# A nanobody against proteasome assembly chaperone 1

The surface this nanobody covers is formed by two helical segments, bordered by loops and a short stretch of strand. It belongs to proteasome assembly chaperone 1 from braconid wasps. All structures and changes in binding described here are computational predictions, with no measurement to confirm them.

Target sequence (possibly one domain of the protein): MSGLFGEIVHPSSRAFWNEDDEEDDVGFDDAAKFTLEWSQDIPKKFNTLIVAETHLIVDFVKDYVLNTSENICNIKLSGSKNPSGIFKINDDLYVCTVSADVDLTVAGDFVESIHDVLMKTDNIIALTCNHISQLKTSVESLEPSFMRSLSTKKVSDIQKKFSPALKQPNIVSGVSAGVVAYSEAMNLSATLNVLYLDGFEFDSETIQPLINIFEKLIKIKLTKFTTKKTNFNKGNLYM

Starting nanobody: EVQLVESGGGVVQPGGSLRLSCVASRIIDDSNFMAWYRQTPGNQRDWLATILNGVFKLYADSVKGRFTVSRDNAKNTVYLQMNSLRPEDTALYYCRDIFLGYWGQGTLVTVSS

In silico complex, binder last:
Amino acid sequence: MSGLFGEIVHPSSRAFWNEDDEEDDVGFDDAAKFTLEWSQDIPKKFNTLIVAETHLIVDFVKDYVLNTSENICNIKLSGSKNPSGIFKINDDLYVCTVSADVDLTVAGDFVESIHDVLMKTDNIIALTCNHISQLKTSVESLEPSFMRSLSTKKVSDIQKKFSPALKQPNIVSGVSAGVVAYSEAMNLSATLNVLYLDGFEFDSETIQPLINIFEKLIKIKLTKFTTKKTNFNKGNLYM
Amino acid sequence: EVQLVESGGGVVQPGGSLRLSCVASRIIDDSNFMAWYRQTPGNQRDWLATILNGVFKLYADSVKGRFTVSRDNAKNTVYLQMNSLRPEDTALYYCRDIFLGYWGQGTLVTVSS
């Protein structure tokens, strides 16, 4: 077993490669791009891990799921101010929030930096969103928002059918796509869920497919603390 | 009904290099998660590398730094560049479309002095 699967061993600063990184093989500045800073002992098992990506999904999770949950790991990108995080919701549920500072050029490095966490997880649920125009279809009569999914072979049939499958030739990208690709390669249970909508913020109808993932698939009760703050701020903004 | 055909395998000395190709019978693009695996006798297939597009690449720890995956969508081809080869890299190498589940027939790489 390589050190990448060890409990507290970090990837070597000289151990990242792709075609664009050929010159980095000389090792003069091969510092690791991501650093995991655990605030407690690393859990031996993560039962269910949610990987939340994109501004809209991450904001939803912060507002409705994290509440006062304990941040157990900061995932820092070198030269970046806004870390990603892993939060413990309860003994059976953890949430990884992907910082907006993690762009497509480092998304693979991010997935590699958390591979030990993925390997310790029984059920991985990646959440992201796309604009409805990104769905390759000629049919216009879609609902105001909807979920499409891509599951690894190991996911149960019941979970695979929770949302309609995302069909070719639709493109997925980013950390959430990398998580499901890594998980299939390593024979892990993972589902990528992509919320398609035509807006920049949720309303009572467009938020519902995401609520269904948490309440009906994951079976947790969502919090509503930010609803009260939002109404107060909205009332103070005249003009 | 996608066929994947690997080629470029052969015999090479330790420390040598080899480039494998995987040609698909249908158009592949950035919506296809393409991967390389290898298998030694009596063992299950080991994942080596995955590519989604020219930027998103993942590698197994055992090959990171020595192998590079790439793709040329205009040629419907995925490549595995293997450098600093070792005797333990001797295996049958497979290309796979991960989510559609298609496998190639494999190409044999032998690293021996």

Residues are numbered sequentially along each chain, rather than by an antibody scheme. On the target, one helical segment presents Ala107, Gly108, Val111 and Glu112, and the other runs from Ala177 to Met186. A loop from Gln168 to Gly174 leads into the latter. Of the nanobody's three binding loops, CDR1 lies against this target loop and the adjoining helix, CDR2 spans both helices, and CDR3 sits near Glu184.

Each variant is compared with the template, meaning the best design so far, which is initially the starting nanobody.

## CDR3 and CDR1 at the borders of the site

Benchmarked against the template, the Ile98Tyr variant ranks far lower for predicted binding. The original isoleucine, in CDR3, rests against the target's Glu184. Tyrosine yields no reliable model of the complex, so its contacts are unknown. One possible explanation is that the long, rigid ring does not fit where a compact aliphatic side chain does.

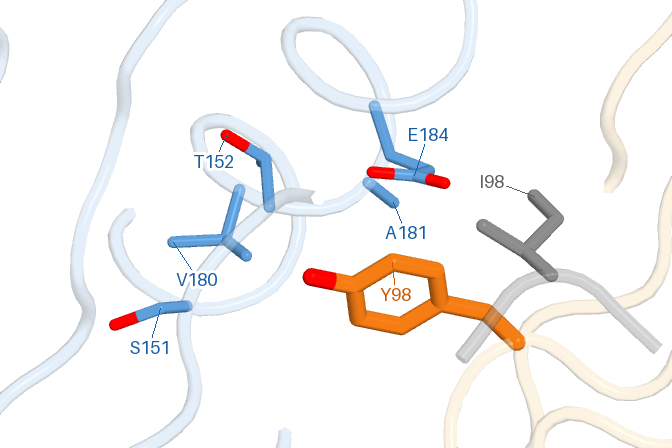
Ile98Tyr near the target's Val180, Ala181 and Glu184, with the old side chain in gray, the new one in orange and target residues in blue. In every panel, a dashed line is a polar contact in that particular model; the discussion ignores those that don't recur across predictions.

Relative to the template, Asn32Asp in CDR1 makes the predicted interaction weaker. Asparagine only grazes the target's Gln168, whereas aspartate forms a hydrogen bond to it, and the nanobody shifts position. A new hydrogen bond need not be a net gain: the cost of drawing a charged group partly out of water may outweigh it. The template keeps Asn32.

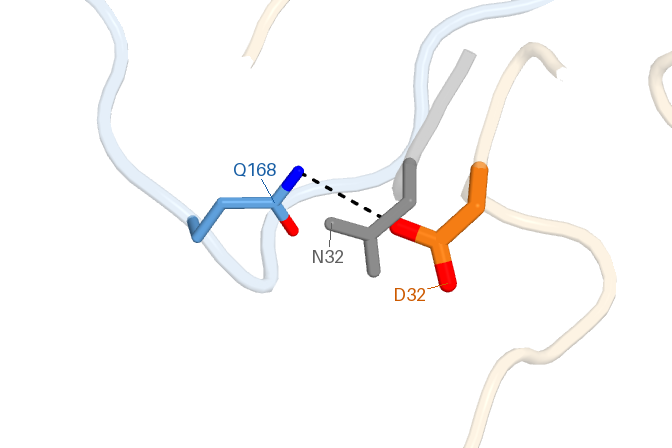
Asn32Asp beside the target's Gln168.

## CDR2 and CDR3 across the helices

Predicted binding strength for the Lys57Thr variant seems higher than for the template. Both side chains at this CDR2 position make only glancing contact with the target's Gly108 and Glu112, so direct contacts do not explain the gain. The pose changes, however, and the nanobody's Phe56 now reaches Gly174 while Leu58 reaches Gly178. The shorter, β-branched threonine may help its neighbors settle onto the target. Thr57 enters the template.

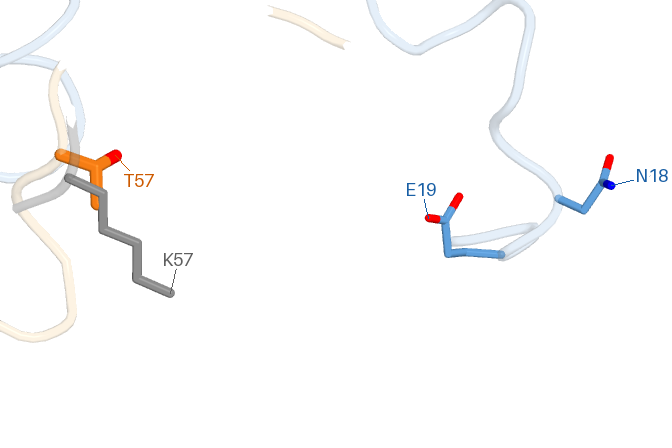
Lys57Thr, shown with the target's Asn18 and Glu19.

Phe99Leu, in CDR3, seems to hurt predicted binding severely. The phenylalanine ring lies against the target's Leu150, Val180, Ala181 and Glu184. In the altered pose, leucine retains only Leu150. Losing hold of the helix probably accounts for the drop in this template, and Phe99 stays.

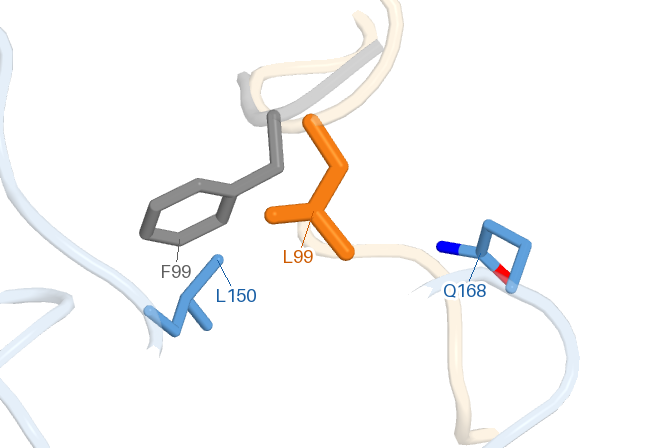
Phe99Leu with the target's Leu150 and Gln168, the old binder superimposed on the new pose.

In the Phe56Met variant, modelled recognition of the target improves over the template. Both residues at this CDR2 position cover the target's Ala107, Gly108, Gly174 and Gly178, although the nanobody sits somewhat differently. Glycine and alanine leave the backbone exposed, and a flexible methionine may follow that surface more closely than a rigid ring can. Met56 is carried forward.

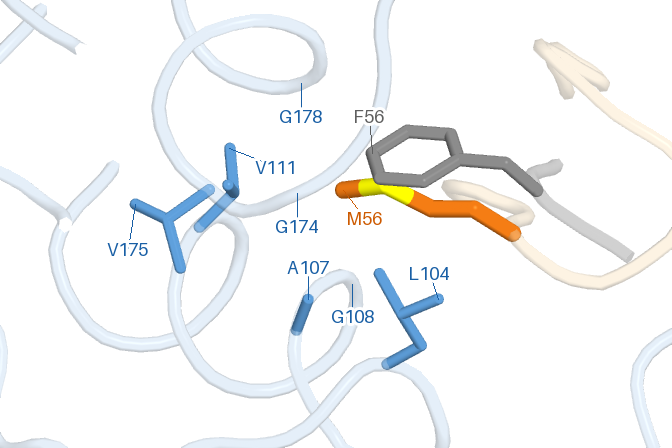
Phe56Met among the target's Leu104, Ala107, Gly108, Gly174 and Gly178.

When Leu52Ile is introduced into CDR2, the complex is predicted to be about as tight as before. Either isomer contacts the target's Ala177 and Ala181, suggesting that the position of the branch matters little. The neighboring Asn53 gains a hydrogen bond to the backbone of the target's Val172, with no evident benefit. Leu52 remains.

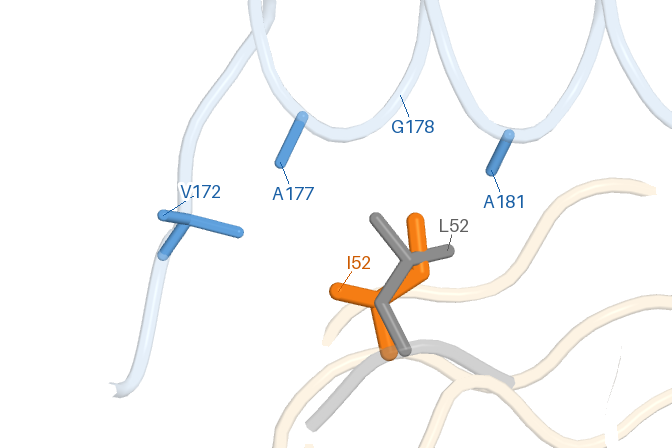
Leu52Ile facing the target's Val172, Ala177, Gly178 and Ala181.

Compared with the template, the variant combining Gly54Pro and Leu58Phe in CDR2 ranks higher for predicted binding. Position 54 has no stable contact with the target as either residue, though proline could stiffen the loop. Phe58 keeps leucine's contacts with the target's Gly108, Val111, Gly178 and Tyr182 and adds Glu112, plausibly filling the space between the helices more completely.

As the nanobody moves, its Phe33 gains Ala177 and its Phe99 gains Ser151. Meanwhile, Trp47 leaves the target's Tyr182, Tyr59 loses its backbone hydrogen bond to Glu112, and Lys64 loses a salt bridge to Asp109. Both mutations join the template, although this comparison cannot divide the credit between them.

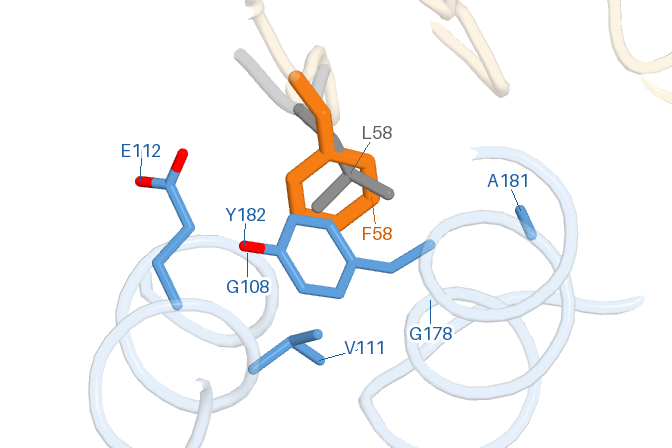
Leu58Phe with the target's Gly108, Val111, Glu112, Gly178 and Tyr182.

## The nonpolar surface around Ala181

Together, Asp29Ile in CDR1 and Ile98Ala in CDR3 weaken the predicted interaction. Asp29 merely brushes the target's Pro169, and isoleucine there finds no lasting partner. Ile98 contacts Ala181 and Glu184, whereas alanine scarcely reaches Glu184. In the shifted complex, the nanobody's Phe33 exchanges Ala177 for Val180, Ser31 loses Ile171, and Phe99 loses Ala181. Reduced packing at position 98 is a plausible cause, but the mutations are not tested separately. Neither is kept.

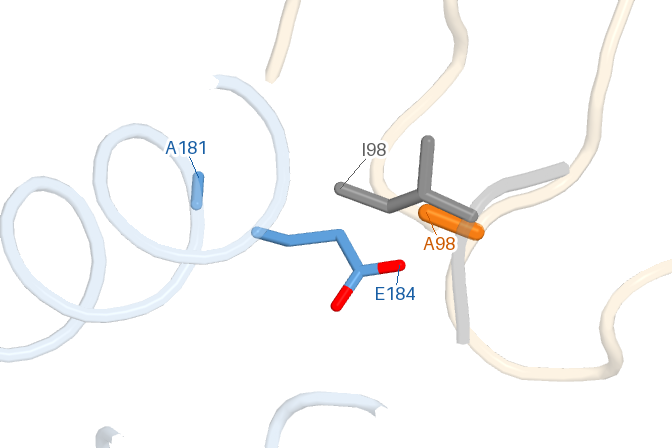
Ile98Ala next to the target's Ala181 and Glu184.

Predicted binding for Phe99Leu, now made in the updated template, seems roughly unchanged. Here phenylalanine contacts the target's Ser151, Val180 and Ala181, while leucine contacts Leu150 and Val180. Unlike in the earlier variant, leucine keeps a hold on the helix and the pose is preserved. The remodelled CDR2 may make the complex less dependent on this ring, illustrating how a mutation's effect can depend on its background. The template retains Phe99.

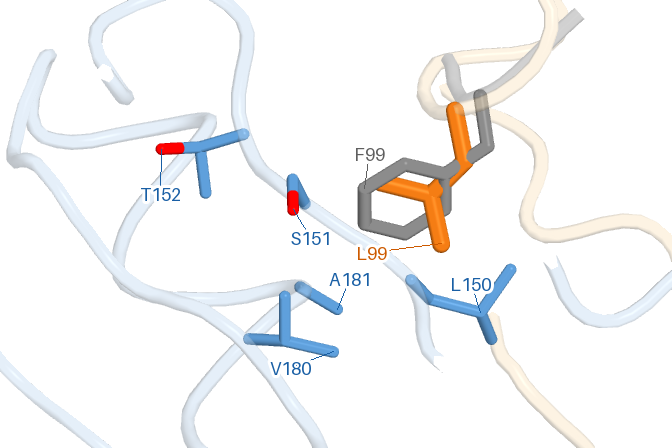
Phe99Leu near the target's Leu150, Ser151, Val180 and Ala181.

The pairing of Phe33Asn in CDR1 with Phe58Val in CDR2 seems to hurt predicted binding greatly. Phe33 covers the target's Val172, Ala177 and Ala181, but the small, polar asparagine makes no persistent contact. Val58 keeps Val111 and Glu112 while giving up Gly108, Gly178 and Tyr182. The nanobody repositions, recovering the Trp47 contact and Tyr59 hydrogen bond but losing Ile98 against Ala181 and Phe99 against Ser151. The loss of nonpolar coverage is the likely cause, with each mutation's share unknown. Both phenylalanines stay.

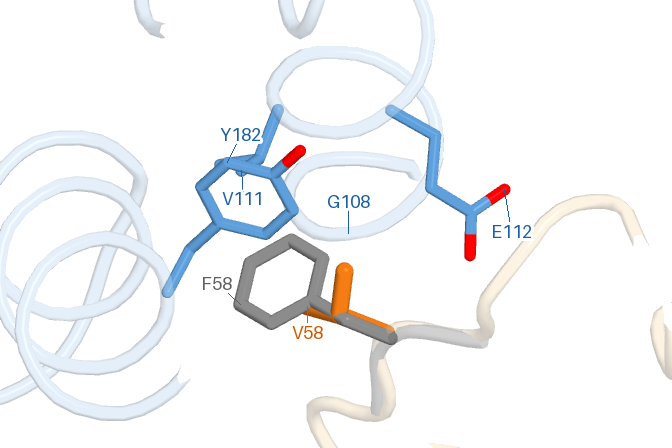
Phe58Val with the target's Gly108, Val111, Glu112 and Tyr182, the old binder overlaid on the new pose.

## CDR2 over the target's glycines

In the Met56Phe variant, modelled recognition is poorer than in the template. The ring contacts the same target residues as methionine (Ala107, Gly108, Gly174 and Gly178), but the pose changes. The nanobody's Phe33 trades Val172 for Gly178, Ser31 loses Pro169, and Leu52 loses Ala177, while framework residues Tyr37 and Trp47 gain Ala185 and Tyr182, respectively. Methionine is thus favored in both backgrounds, which supports the idea that it fits this surface better. Met56 is retained.

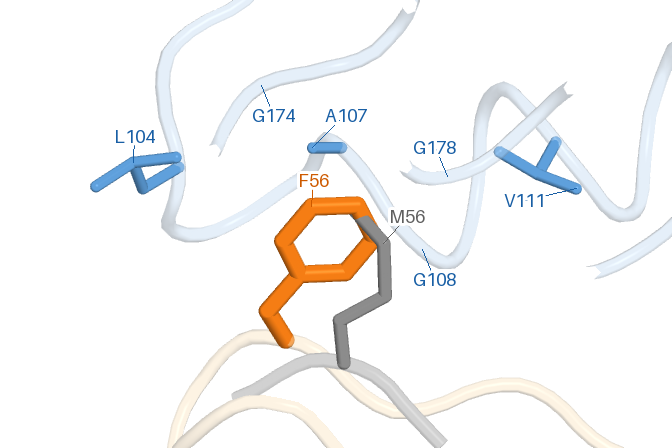
Met56Phe among the target's Leu104, Ala107, Gly108, Gly174 and Gly178.

When Met56Phe and Phe58Leu are introduced together, the predicted complex is much weaker. Position 56 again keeps its partners, while Leu58 loses the target's Glu112. With the change in pose, the Trp47, Tyr59 and Lys64 interactions lost on adding Pro54 and Phe58 return, but Ile98 leaves Ala181 and Phe99 leaves Ser151. Because the decline exceeds that of Met56Phe alone, Phe58 appears to contribute in its own right, even with Pro54 present. The template is unchanged.

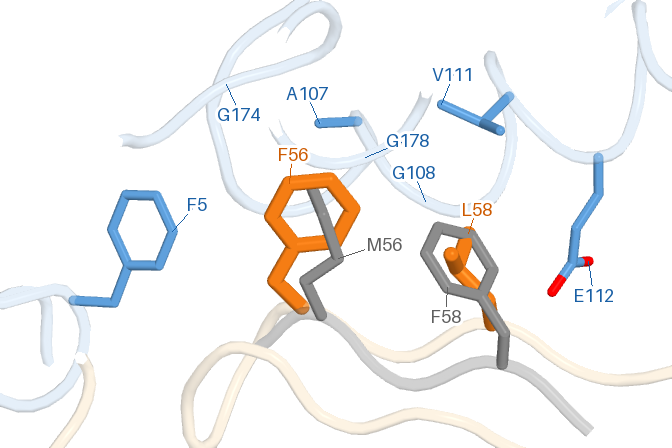
Met56Phe and Phe58Leu with the target's Ala107, Gly108, Val111, Glu112, Gly174 and Gly178.

## The rim near Gln168

Benchmarked against the template, the Ser31Gly variant ranks about equally for predicted binding. This CDR1 serine rests on the target's Pro169 and Ile171, whereas glycine only skims Gln168, Asn170 and Ile171. The serine's contact at this edge apparently contributes little. The template keeps Ser31.

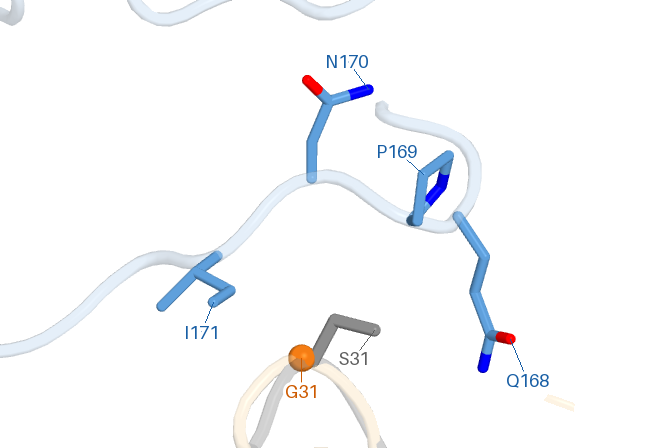
Ser31Gly alongside the target's loop from Gln168 to Ile171.

Relative to the template, Leu100Phe in CDR3 makes the predicted interaction neither clearly stronger nor weaker. Leucine hardly meets the target's Gln168, while phenylalanine lies against Lys167 and Gln168 in a shifted pose. These flexible, polar side chains probably offer a ring little hydrophobic burial. Leu100 stays.

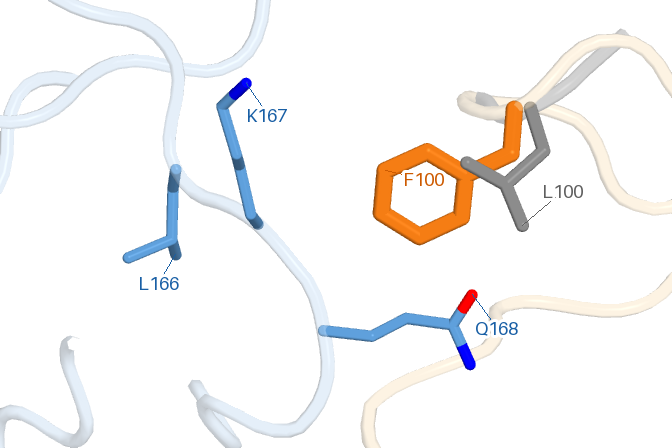
Leu100Phe near the target's Leu166, Lys167 and Gln168.

## What the target favors

The best design carries Gly54Pro, Phe56Met, Lys57Thr and Leu58Phe, all in CDR2. Its interface is modelled with confidence, and its predicted binding is far better than that of the starting nanobody.

Final nanobody: EVQLVESGGGVVQPGGSLRLSCVASRIIDDSNFMAWYRQTPGNQRDWLATILNPVMTFYADSVKGRFTVSRDNAKNTVYLQMNSLRPEDTALYYCRDIFLGYWGQGTLVTVSS

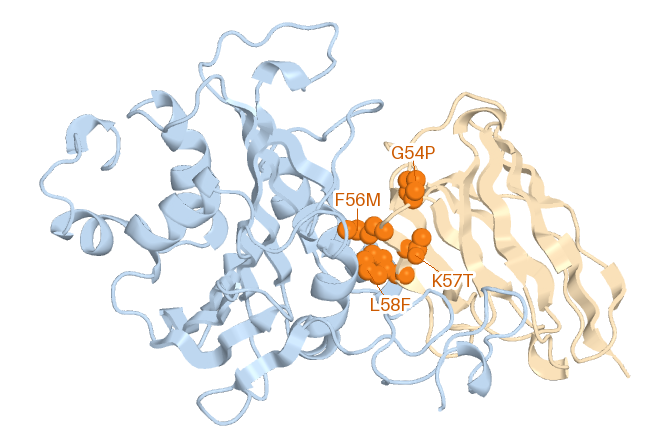
The complete final complex, with the target in pale blue, the nanobody in pale orange and side chains that differ from the start as orange spheres.

The predictions favor close nonpolar packing over the target's exposed glycines and alanines. Nanobody position 56 prefers flexible methionine to phenylalanine, while position 58 appears to suit an aromatic ring between the helices. Threonine is favored over lysine at 57, and proline at 54 is compatible, though its own contribution is unresolved.

Around the target's Ala181, the models support Phe33, leucine or isoleucine at 52, and a medium-sized aliphatic residue at 98. Phenylalanine is the safer choice at 99, since tolerance of leucine depends on the template. The nanobody's Trp47 covers Ala185 and Met186, and salt bridges join Lys64 to Glu112 and Arg96 to Glu184, although none of these nanobody positions is varied.

The predictions argue against tyrosine at 98, aspartate at 32, and shrinking the rings at 33 and 58 together. Added contacts along the polar rim bring no predicted gain, so the models favor refining the fit across the helices.